# Nanobody swaps against ADP-ribose pyrophosphatase YjhB

The starting design was a 114-residue nanobody with no reliably predicted position on its target, the NUDIX-family ADP-ribose pyrophosphatase YjhB from Phyllobacteriaceae. All structures and outcomes here came from computation, not measurement.

Target sequence: MVISLIHGVSVICRRDGRFLLVERGREPWKGWLAFPGGSLEEGETPVEAARRELMEETGLLAEKLTHFTTVDLSQDSGSAYDTSYYLAVYRADGVTGDAVAADDAAAILWLDLMEMARAKITESTLIVARQVAHLDEGMQ

Starting nanobody: DVQLQESGGGLVQAGGSLRLSCAASGSFFGALNTGWWRQAPGKEREFVARIDYFGKTELADSVKGRFTISIDSAENTLALQMNRLKPEDTAVYYCFASKGGNYWGQGTQVTVSS

In silico complex, binder last:
């Protein structure tokens, strides 16, 4: 695995076939749905950031956060300028509490893939959600 | 397949303001690593500002407190608000986006007279 500087994190929570999404309250993507997440703070590991952002935006606690994938949001290869942005996506297990929108989140929604496909949702969020559902379906 | 087009450049007196705009075809800003760079005559192209997926901004030290970068997702545009302009800000300003490749606009000239 190539070690890269991680700039941001997102957290996947899935219950009864539905994904936890937040409606973004600020630009970019104001009014769009995405996974809970945010940028790393100084001195923070990606998993620490994932736990913090989940709590700040939703009030939820997870017993376990497992790295699921790292997304290159710049989709850049070979640039002469530093344009890289890496998003580490974590899957949450043992999640307790009732989600309540907080911080930069305007609303909290639990949607299945069909509802997500019809929603105003970032493309990266929908792609990752489909990957998770495919994996979960294959475990049957 | 992203095409970027800058607008809003021009001639302005020192202390004045300009707002640059960058329109993208075929994709949304905000999901891209996007920003502004500039190049003065005889100098290397230099970083001005960028904005990330979560809205965290980074500005070059020379423009902090004077320039603001923003995205309008509804209009699919990236903007650079430039206040308290100085002659040293004179340059061609380029919009930049990275989405499956590196894309640059053609540039817009900003000239600040003393």
């Amino acid at each position: 695995m190539v070690i890269s500087l991680i700039h941001g994190v997102s957290v996947i929570c899935r219950r009864d076939g539905r994904f936890l999404l937040v409606e973004r309250g600020r630009e970019p993507w104001k009014g769009w749905l995405a996974f809970p997440g945010g940028s790393l703070e100084e001195g923070e590991t990606p998993v620490e950031a994932a736990r913090r952002e989940l709590m700040e935006e939703t009030g939820l606690l997870a017993e376990k956060l497992t790295h699921f994938t790292t997304v290159d949001l710049s989709q850049d290869s070979g640039s002469a300028y530093d344009t890289s942005y890496y998003l580490a996506v974590y899957r949450a297990d043992g999640v307790t509490g009732d989600a309540v929108a907080a911080d930069d989140a305007a609303a909290i929604l639990w949607l299945d893939l069909m509802e997500m496909a019809r929603a105003k949702i970032t493309e990266s969020t929908l792609i990752v959600a489909r990957q998770v559902a495919h994996l979960d379906e294959g475990m049957q | 397949d992203v095409q970027l087009q800058e607008s809003g450049g021009g001639l302005v007196q020192a202390g004045g303001s300009l707002r640059l705009s960058c329109a993208a075809s075929g994709s949304f800003f905000g999901a891209l690593n996007t920003g502004w760079w500039r190049q003065a005559p005889g100098k290397e192209r230099e970083f001005v500002a960028r904005i990330d997926y979560f809205g965290k901004t980074e500005l070059a030290d020379s423009v902090k407190g004077r320039f603001t970068i923003s995205i309008d997702s509804a209009e699919n545009t990236l903007a650079l608000q430039m206040n308290r302009l100085k002659p040293e800000d004179t340059a061609v300003y380029y919009c930049f986006a990275s989405k499956g490749g590196n894309y640059w606009g053609q540039g817009t000239q900003v000239t600040v007279s003393s």

Residues are numbered sequentially along each chain, not by an antibody scheme. Each candidate carried swaps in the binder and was compared with the reference, the best design at that point.

## 1. Y53S

With Y53S in CDR2, the nanobody was predicted to bind more loosely. Serine kept a hydroxyl but gave up the aromatic ring. Neither design had a dependable pose, so contacts could not explain the loss.

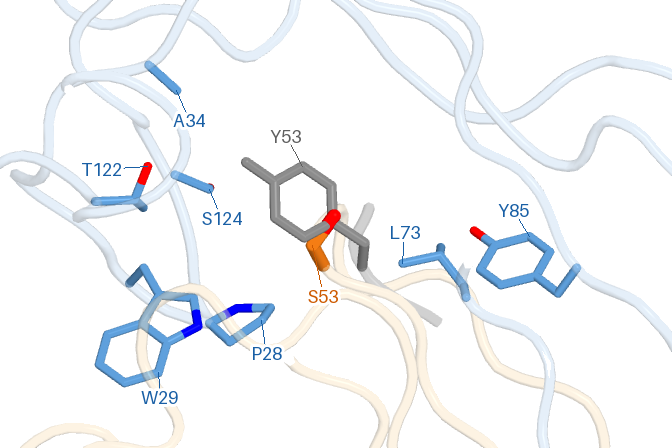
Y53S, with the old side chain gray, the new one orange, and target residues including Trp29, Ala34 and Thr122 blue. In every panel, a dashed line is a polar contact in that particular model; the text follows the consensus of the predictions, so the two can differ.

## 2. A31G and F54D

The A31G and F54D variant was expected to be less able to bind. It removed a methyl group from CDR1 and traded a CDR2 ring for a negative charge. The pose stayed uncertain, and neither swap could be singled out.

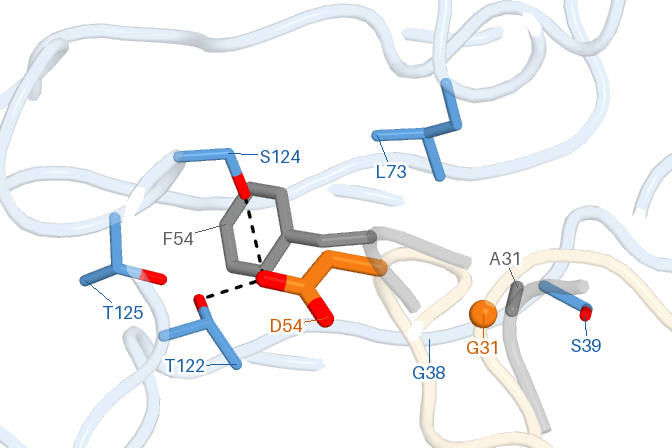
F54D and A31G near target Gly38, Leu73 and Thr122, with the old binder laid onto the new pose.

## 3. F54W

The computed effect of F54W on binding was a reduction. Staying aromatic was apparently not enough at this CDR2 position. Tryptophan may have been too bulky, but there was no trustworthy pose to check.

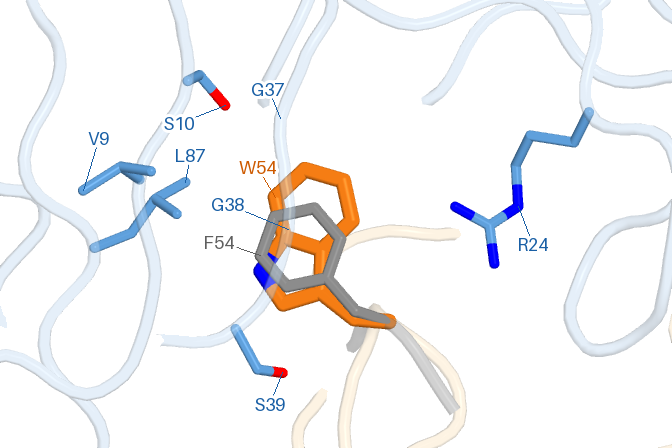
F54W near target Gly37, Gly38 and Leu87.

## 4. D52N

Edited by D52N, the nanobody was predicted to bind less strongly. The swap kept the shape of this CDR2 side chain while removing its charge, hinting that the carboxylate mattered. Placement on the target remained unresolved.

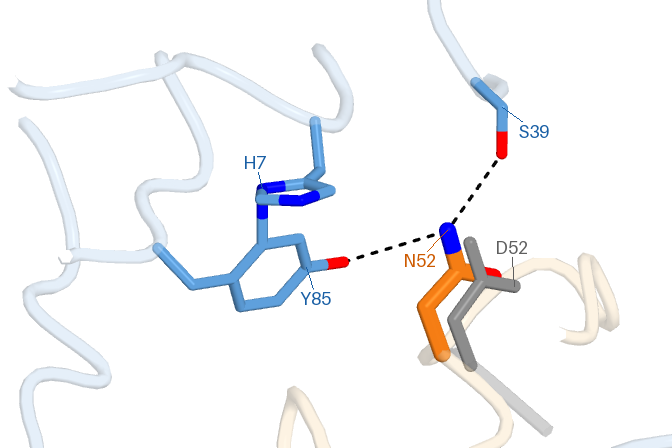
D52N near target His7, Ser39 and Tyr85.

## 5. G30T and A31N

The call for G30T with A31N was that predicted binding stayed roughly flat. Two larger, polar side chains in CDR1 did not settle the pose, and the starting design remained the reference.

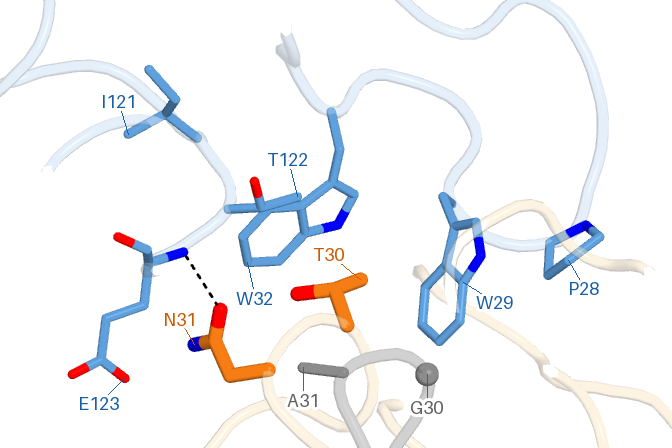
A31N and G30T near target Trp29, Trp32 and Glu123.

## 6. F29S

With F29S, modelled affinity improved greatly, and this candidate became the reference.

A defined pose appeared. In CDR1, binder Ser29 rested against target Trp29, Trp32 and Thr122 and hydrogen-bonded to the backbone of target Glu123. Its own backbone bonded to both the backbone and side chain of target Ser124. Such bonds require a close approach, which a small serine probably allowed where phenylalanine had not.

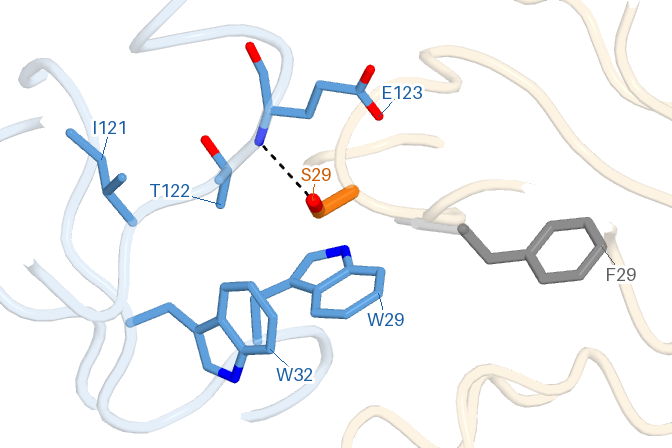
F29S near target Trp29, Trp32, Thr122 and Glu123, with the old binder laid onto the new pose.

## 7. G30F

With G30F, the nanobody was predicted to bind far more loosely. Binder Gly30 had grazed target Leu73, Glu123 and Ser124, whereas the new ring only brushed target Pro28. Binder Tyr53 gained packing against target Leu73, but binder Phe28 and Ser29 both lost theirs against target Trp29, and Ser29 also left target Trp32. In this background, the added bulk seemed to displace CDR1.

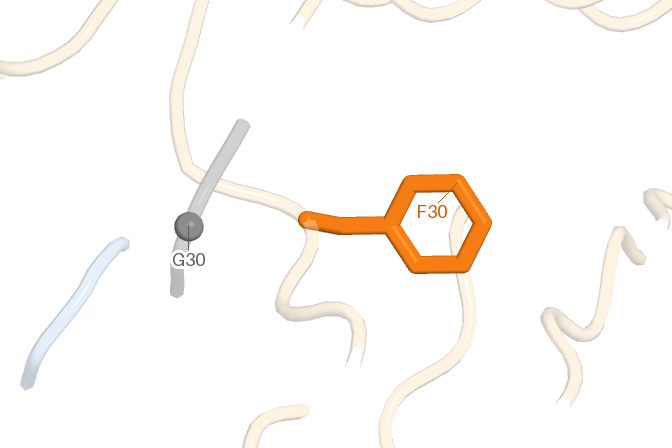
G30F, with the old binder laid onto the new pose and no target residue close enough to draw.

## 8. G30F, N33L and Y53F

The G30F, N33L and Y53F variant was expected to be far less able to bind, and it had no reliable pose. In the reference, CDR1 Asn33 hydrogen-bonded to the backbone of target Thr83, and CDR2 Tyr53 to target Thr122 and Thr125. Neither replacement side chain could make such bonds, though G30F alone had already been costly.

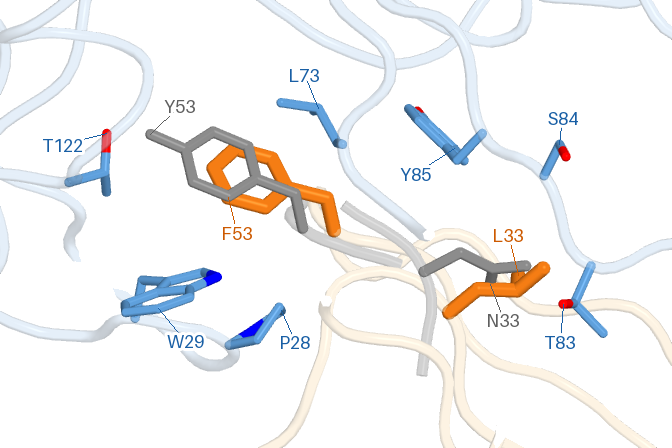
Y53F and N33L near target Thr83, Tyr85 and Thr122.

## 9. S29R, S98L and N102K

The computed effect of S29R, S98L and N102K was a large reduction in binding. Arginine replaced the closely fitted CDR1 serine. In CDR3, Ser98 and Asn102 had lain against target Leu73 and Ser74 respectively, and both had hydrogen-bonded to target Thr83. Three larger side chains may have crowded the interface, but the new pose was too uncertain to tell.

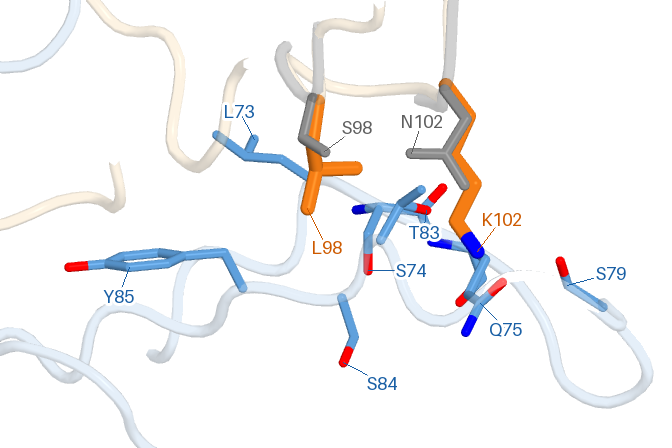
N102K and S98L near target Leu73, Ser74 and Thr83, with the variant laid onto the earlier pose.

## 10. F54H, G55Q and S98N

Edited by F54H, G55Q and S98N, the nanobody was predicted to bind far less strongly. Binder Phe54 had covered target Gly8, Gly37, Gly38 and Leu87, where glycines leave room for a ring to lie against the backbone. A more polar histidine may have suited that surface poorly. However, binder Gly55, near target Pro28, and Ser98 were enlarged too, and no dependable pose remained.

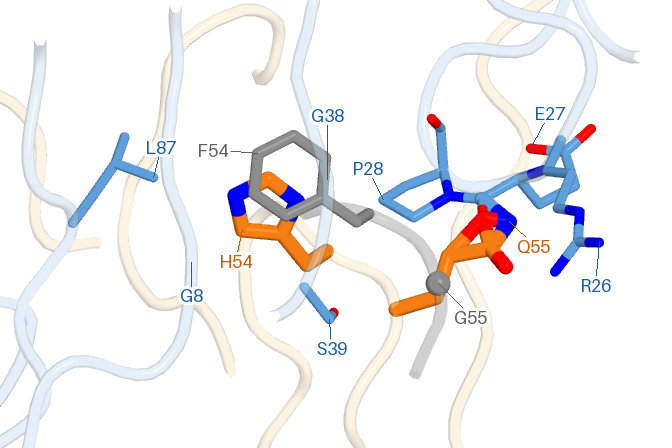
F54H and G55Q near target Gly8, Pro28, Gly38 and Leu87.

## 11. N33L

The call for N33L was that predicted binding fell sharply. Binder Asn33 had bonded to the backbone of target Thr83 and leaned on target Tyr85, while leucine met target Gln75 instead. Binder Ser29 lost its packing against target Thr122 and its bonds to the backbone of target Glu123 and Ser124.

Binder Ser73 gained a backbone hydrogen bond to target Glu27, but binder Asp72 also came near that glutamate, pairing like charges. The binder as a whole appeared to have shifted.

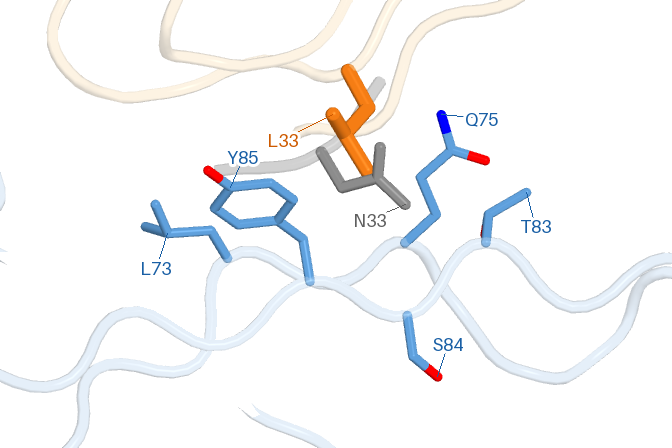
N33L near target Gln75, Thr83 and Tyr85.

## 12. F28M, L32V and K99T

With F28M, L32V and K99T, modelled affinity was greatly diminished. Binder position 28 lost target Trp29, and position 99 in CDR3 lost its salt bridge to target Glu123. Binder Leu32 had nestled among target Val71, Leu73, Tyr85 and Leu87, but the shorter valine reached only Leu73 and Ser74. Binder Ser29 also lost its bonds to target Ser124. Any of the swaps could have contributed.

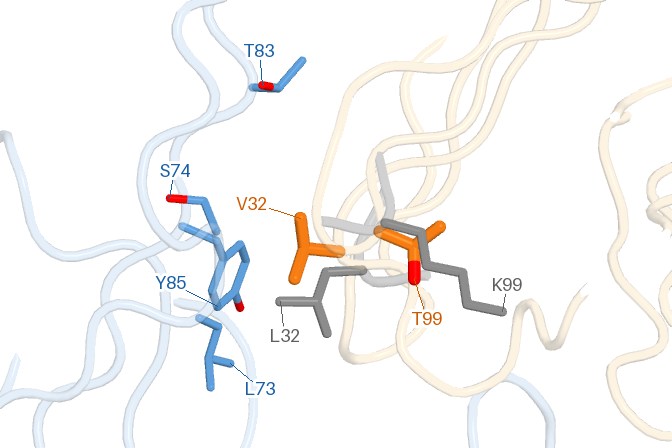
L32V and K99T with target Leu73, Ser74 and Tyr85, the old binder laid onto the new pose.

## 13. N33L and K99S

With N33L and K99S, the nanobody was predicted to bind far more loosely. Binder Leu33 found hydrophobic partners in target Leu73 and Tyr85, but Ser99 could not replace the salt bridge to target Glu123. Binder Phe28 came away from target Trp29, and binder Ser29 from target Thr122 and Glu123. The new packing apparently did not offset those losses.

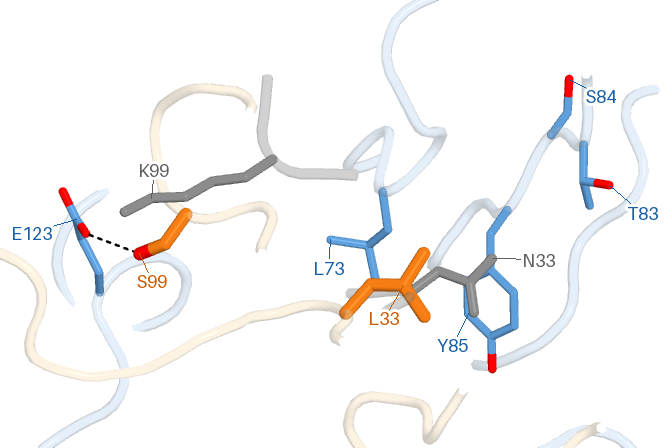
N33L and K99S with target Leu73, Tyr85 and Glu123.

## 14. F28L, N33L and K99S

The F28L, N33L and K99S variant was expected to be better able to bind, and all three swaps joined F29S in the reference.

Binder Leu28 held on to target Trp29, Leu33 lay against target Leu73 and Tyr85, and Ser99 skimmed target Val71 and Leu73. The gain came despite losing the salt bridge and the packing of binder Trp104 against target Tyr81.

Only F28L separated this candidate from the previous one, so it made the difference in this background. The smaller leucine plausibly let CDR1 accommodate Leu33 while keeping Ser29 seated.

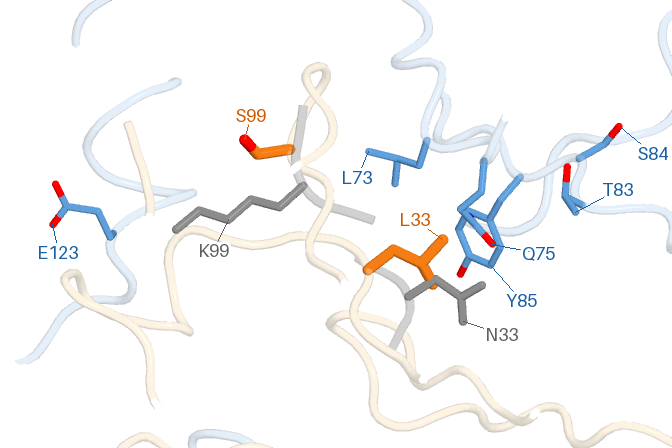
N33L and K99S with target Leu73, Gln75, Tyr85 and Glu123.

## 15. L28F, L33N and S98R

The computed effect of L28F, L33N and S98R was a large reduction in binding. The restored binder Phe28 made only glancing contact with target Trp29, as did Asn33 with target Leu73 and Tyr85. Binder Arg98 gained a bond to the backbone of target Ser74, but binder Ser29 again lost its bonds to the target backbone, probably the greater cost.

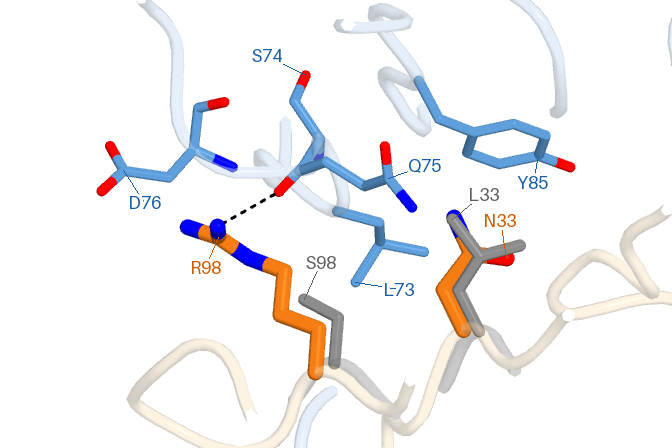
S98R and L33N near target Leu73, Ser74 and Tyr85, with the old binder laid onto the new pose.

## 16. G30D and L33D

Edited by G30D and L33D, the nanobody was predicted to bind far less strongly, and it could not be placed reliably. Judging from the reference, one carboxylate would have approached the like charge of target Glu123, and the other would have faced hydrophobic target Leu73 and Tyr85. Either could have been unfavorable.

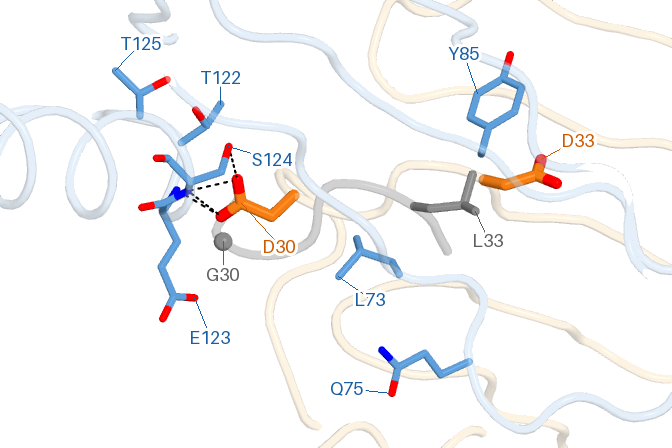
G30D and L33D near target Leu73, Tyr85 and Glu123.

## 17. D52T

The call for D52T was that predicted binding dropped steeply, leaving no settled pose. Binder Asp52 had both touched and hydrogen-bonded to target Tyr85. Since asparagine had also fared worse here, the carboxylate was probably the better partner for that tyrosine.

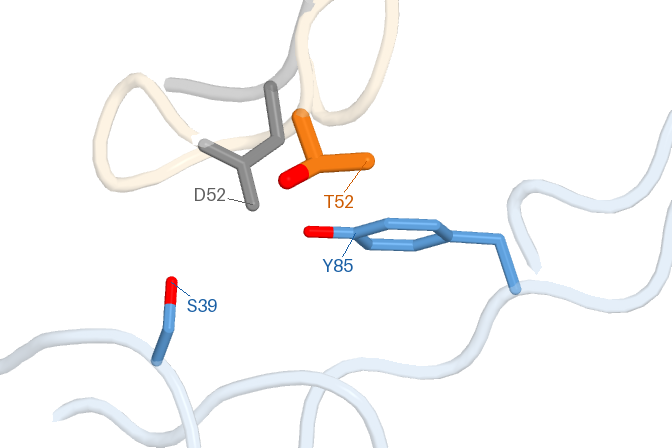
D52T near target Ser39 and Tyr85, with the variant laid onto the earlier pose.

## 18. G30F and G100F

With G30F and G100F, modelled affinity improved, and both swaps were kept.

In CDR3, Gly100 had only skirted target Val71, Asp72 and Leu73. Phe100 pressed against a hydrophobic patch formed by target Val71 on a strand and Ile127 and Val128 on a helix, while binder Phe30 lay against target Glu123. Elsewhere, binder Leu32 gained packing against target Ser124, binder Trp37 a hydrogen bond to target Gln75, and the binder's Tyr53 backbone one to target Arg24.

G30F alone had fared badly earlier, so its acceptance may have depended on G100F or on the swaps from candidate 14. Neither new ring could be credited separately.

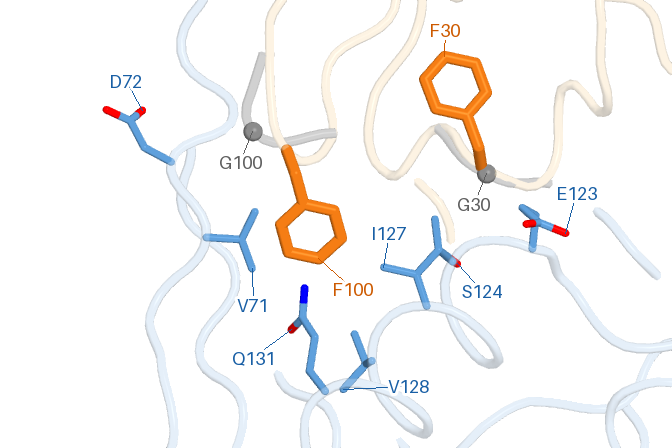
G100F and G30F near target Val71, Glu123, Ile127 and Val128.

## The final design

Candidate 18 was the best overall, with a confidently modelled interface and far better predicted binding than the start. It carried F28L, F29S, G30F, N33L, K99S and G100F.

Final sequence: DVQLQESGGGLVQAGGSLRLSCAASGSLSFALLTGWWRQAPGKEREFVARIDYFGKTELADSVKGRFTISIDSAENTLALQMNRLKPEDTAVYYCFASSFGNYWGQGTQVTVSS

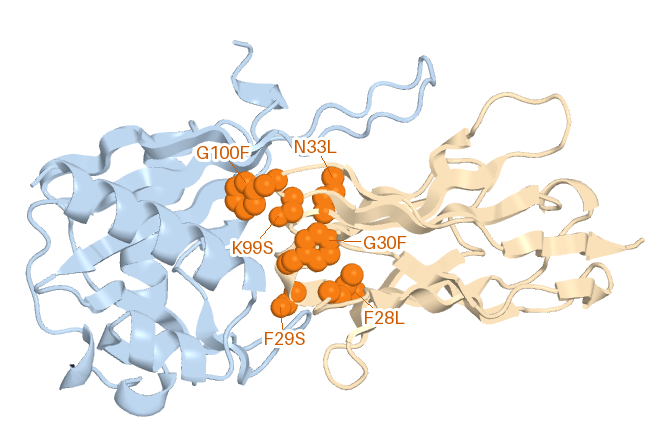
The final complex, with the target pale blue, the binder pale orange and side chains differing from the start as orange spheres.

## What this target wants from a binder

The predictions favored a small serine at binder position 29, bonded to the target backbone at Glu123 and Ser124. Around it they favored leucines: at 28 against target Trp29, and at 32 and 33 over target Val71, Leu73 and Tyr85. In that setting, phenylalanines at 30 and 100 helped as a pair.

In CDR2, they favored keeping Asp52 for target Tyr85, Tyr53 for target Thr122 and Thr125, and Phe54 for the glycine-rich surface. The best design also kept polar Ser98 and Asn102 and framework aromatics Trp37, Phe47 and Trp104 along the target loop from Leu73 to Thr83.

The predictions disfavored bulk at position 29, neutral replacements for Asp52, and combinations that put acids at 30 and 33 or enlarged Ser98. Every losing candidate with a defined pose had lost Ser29 contacts, so neighboring swaps were best judged together, by whether they left that serine in place.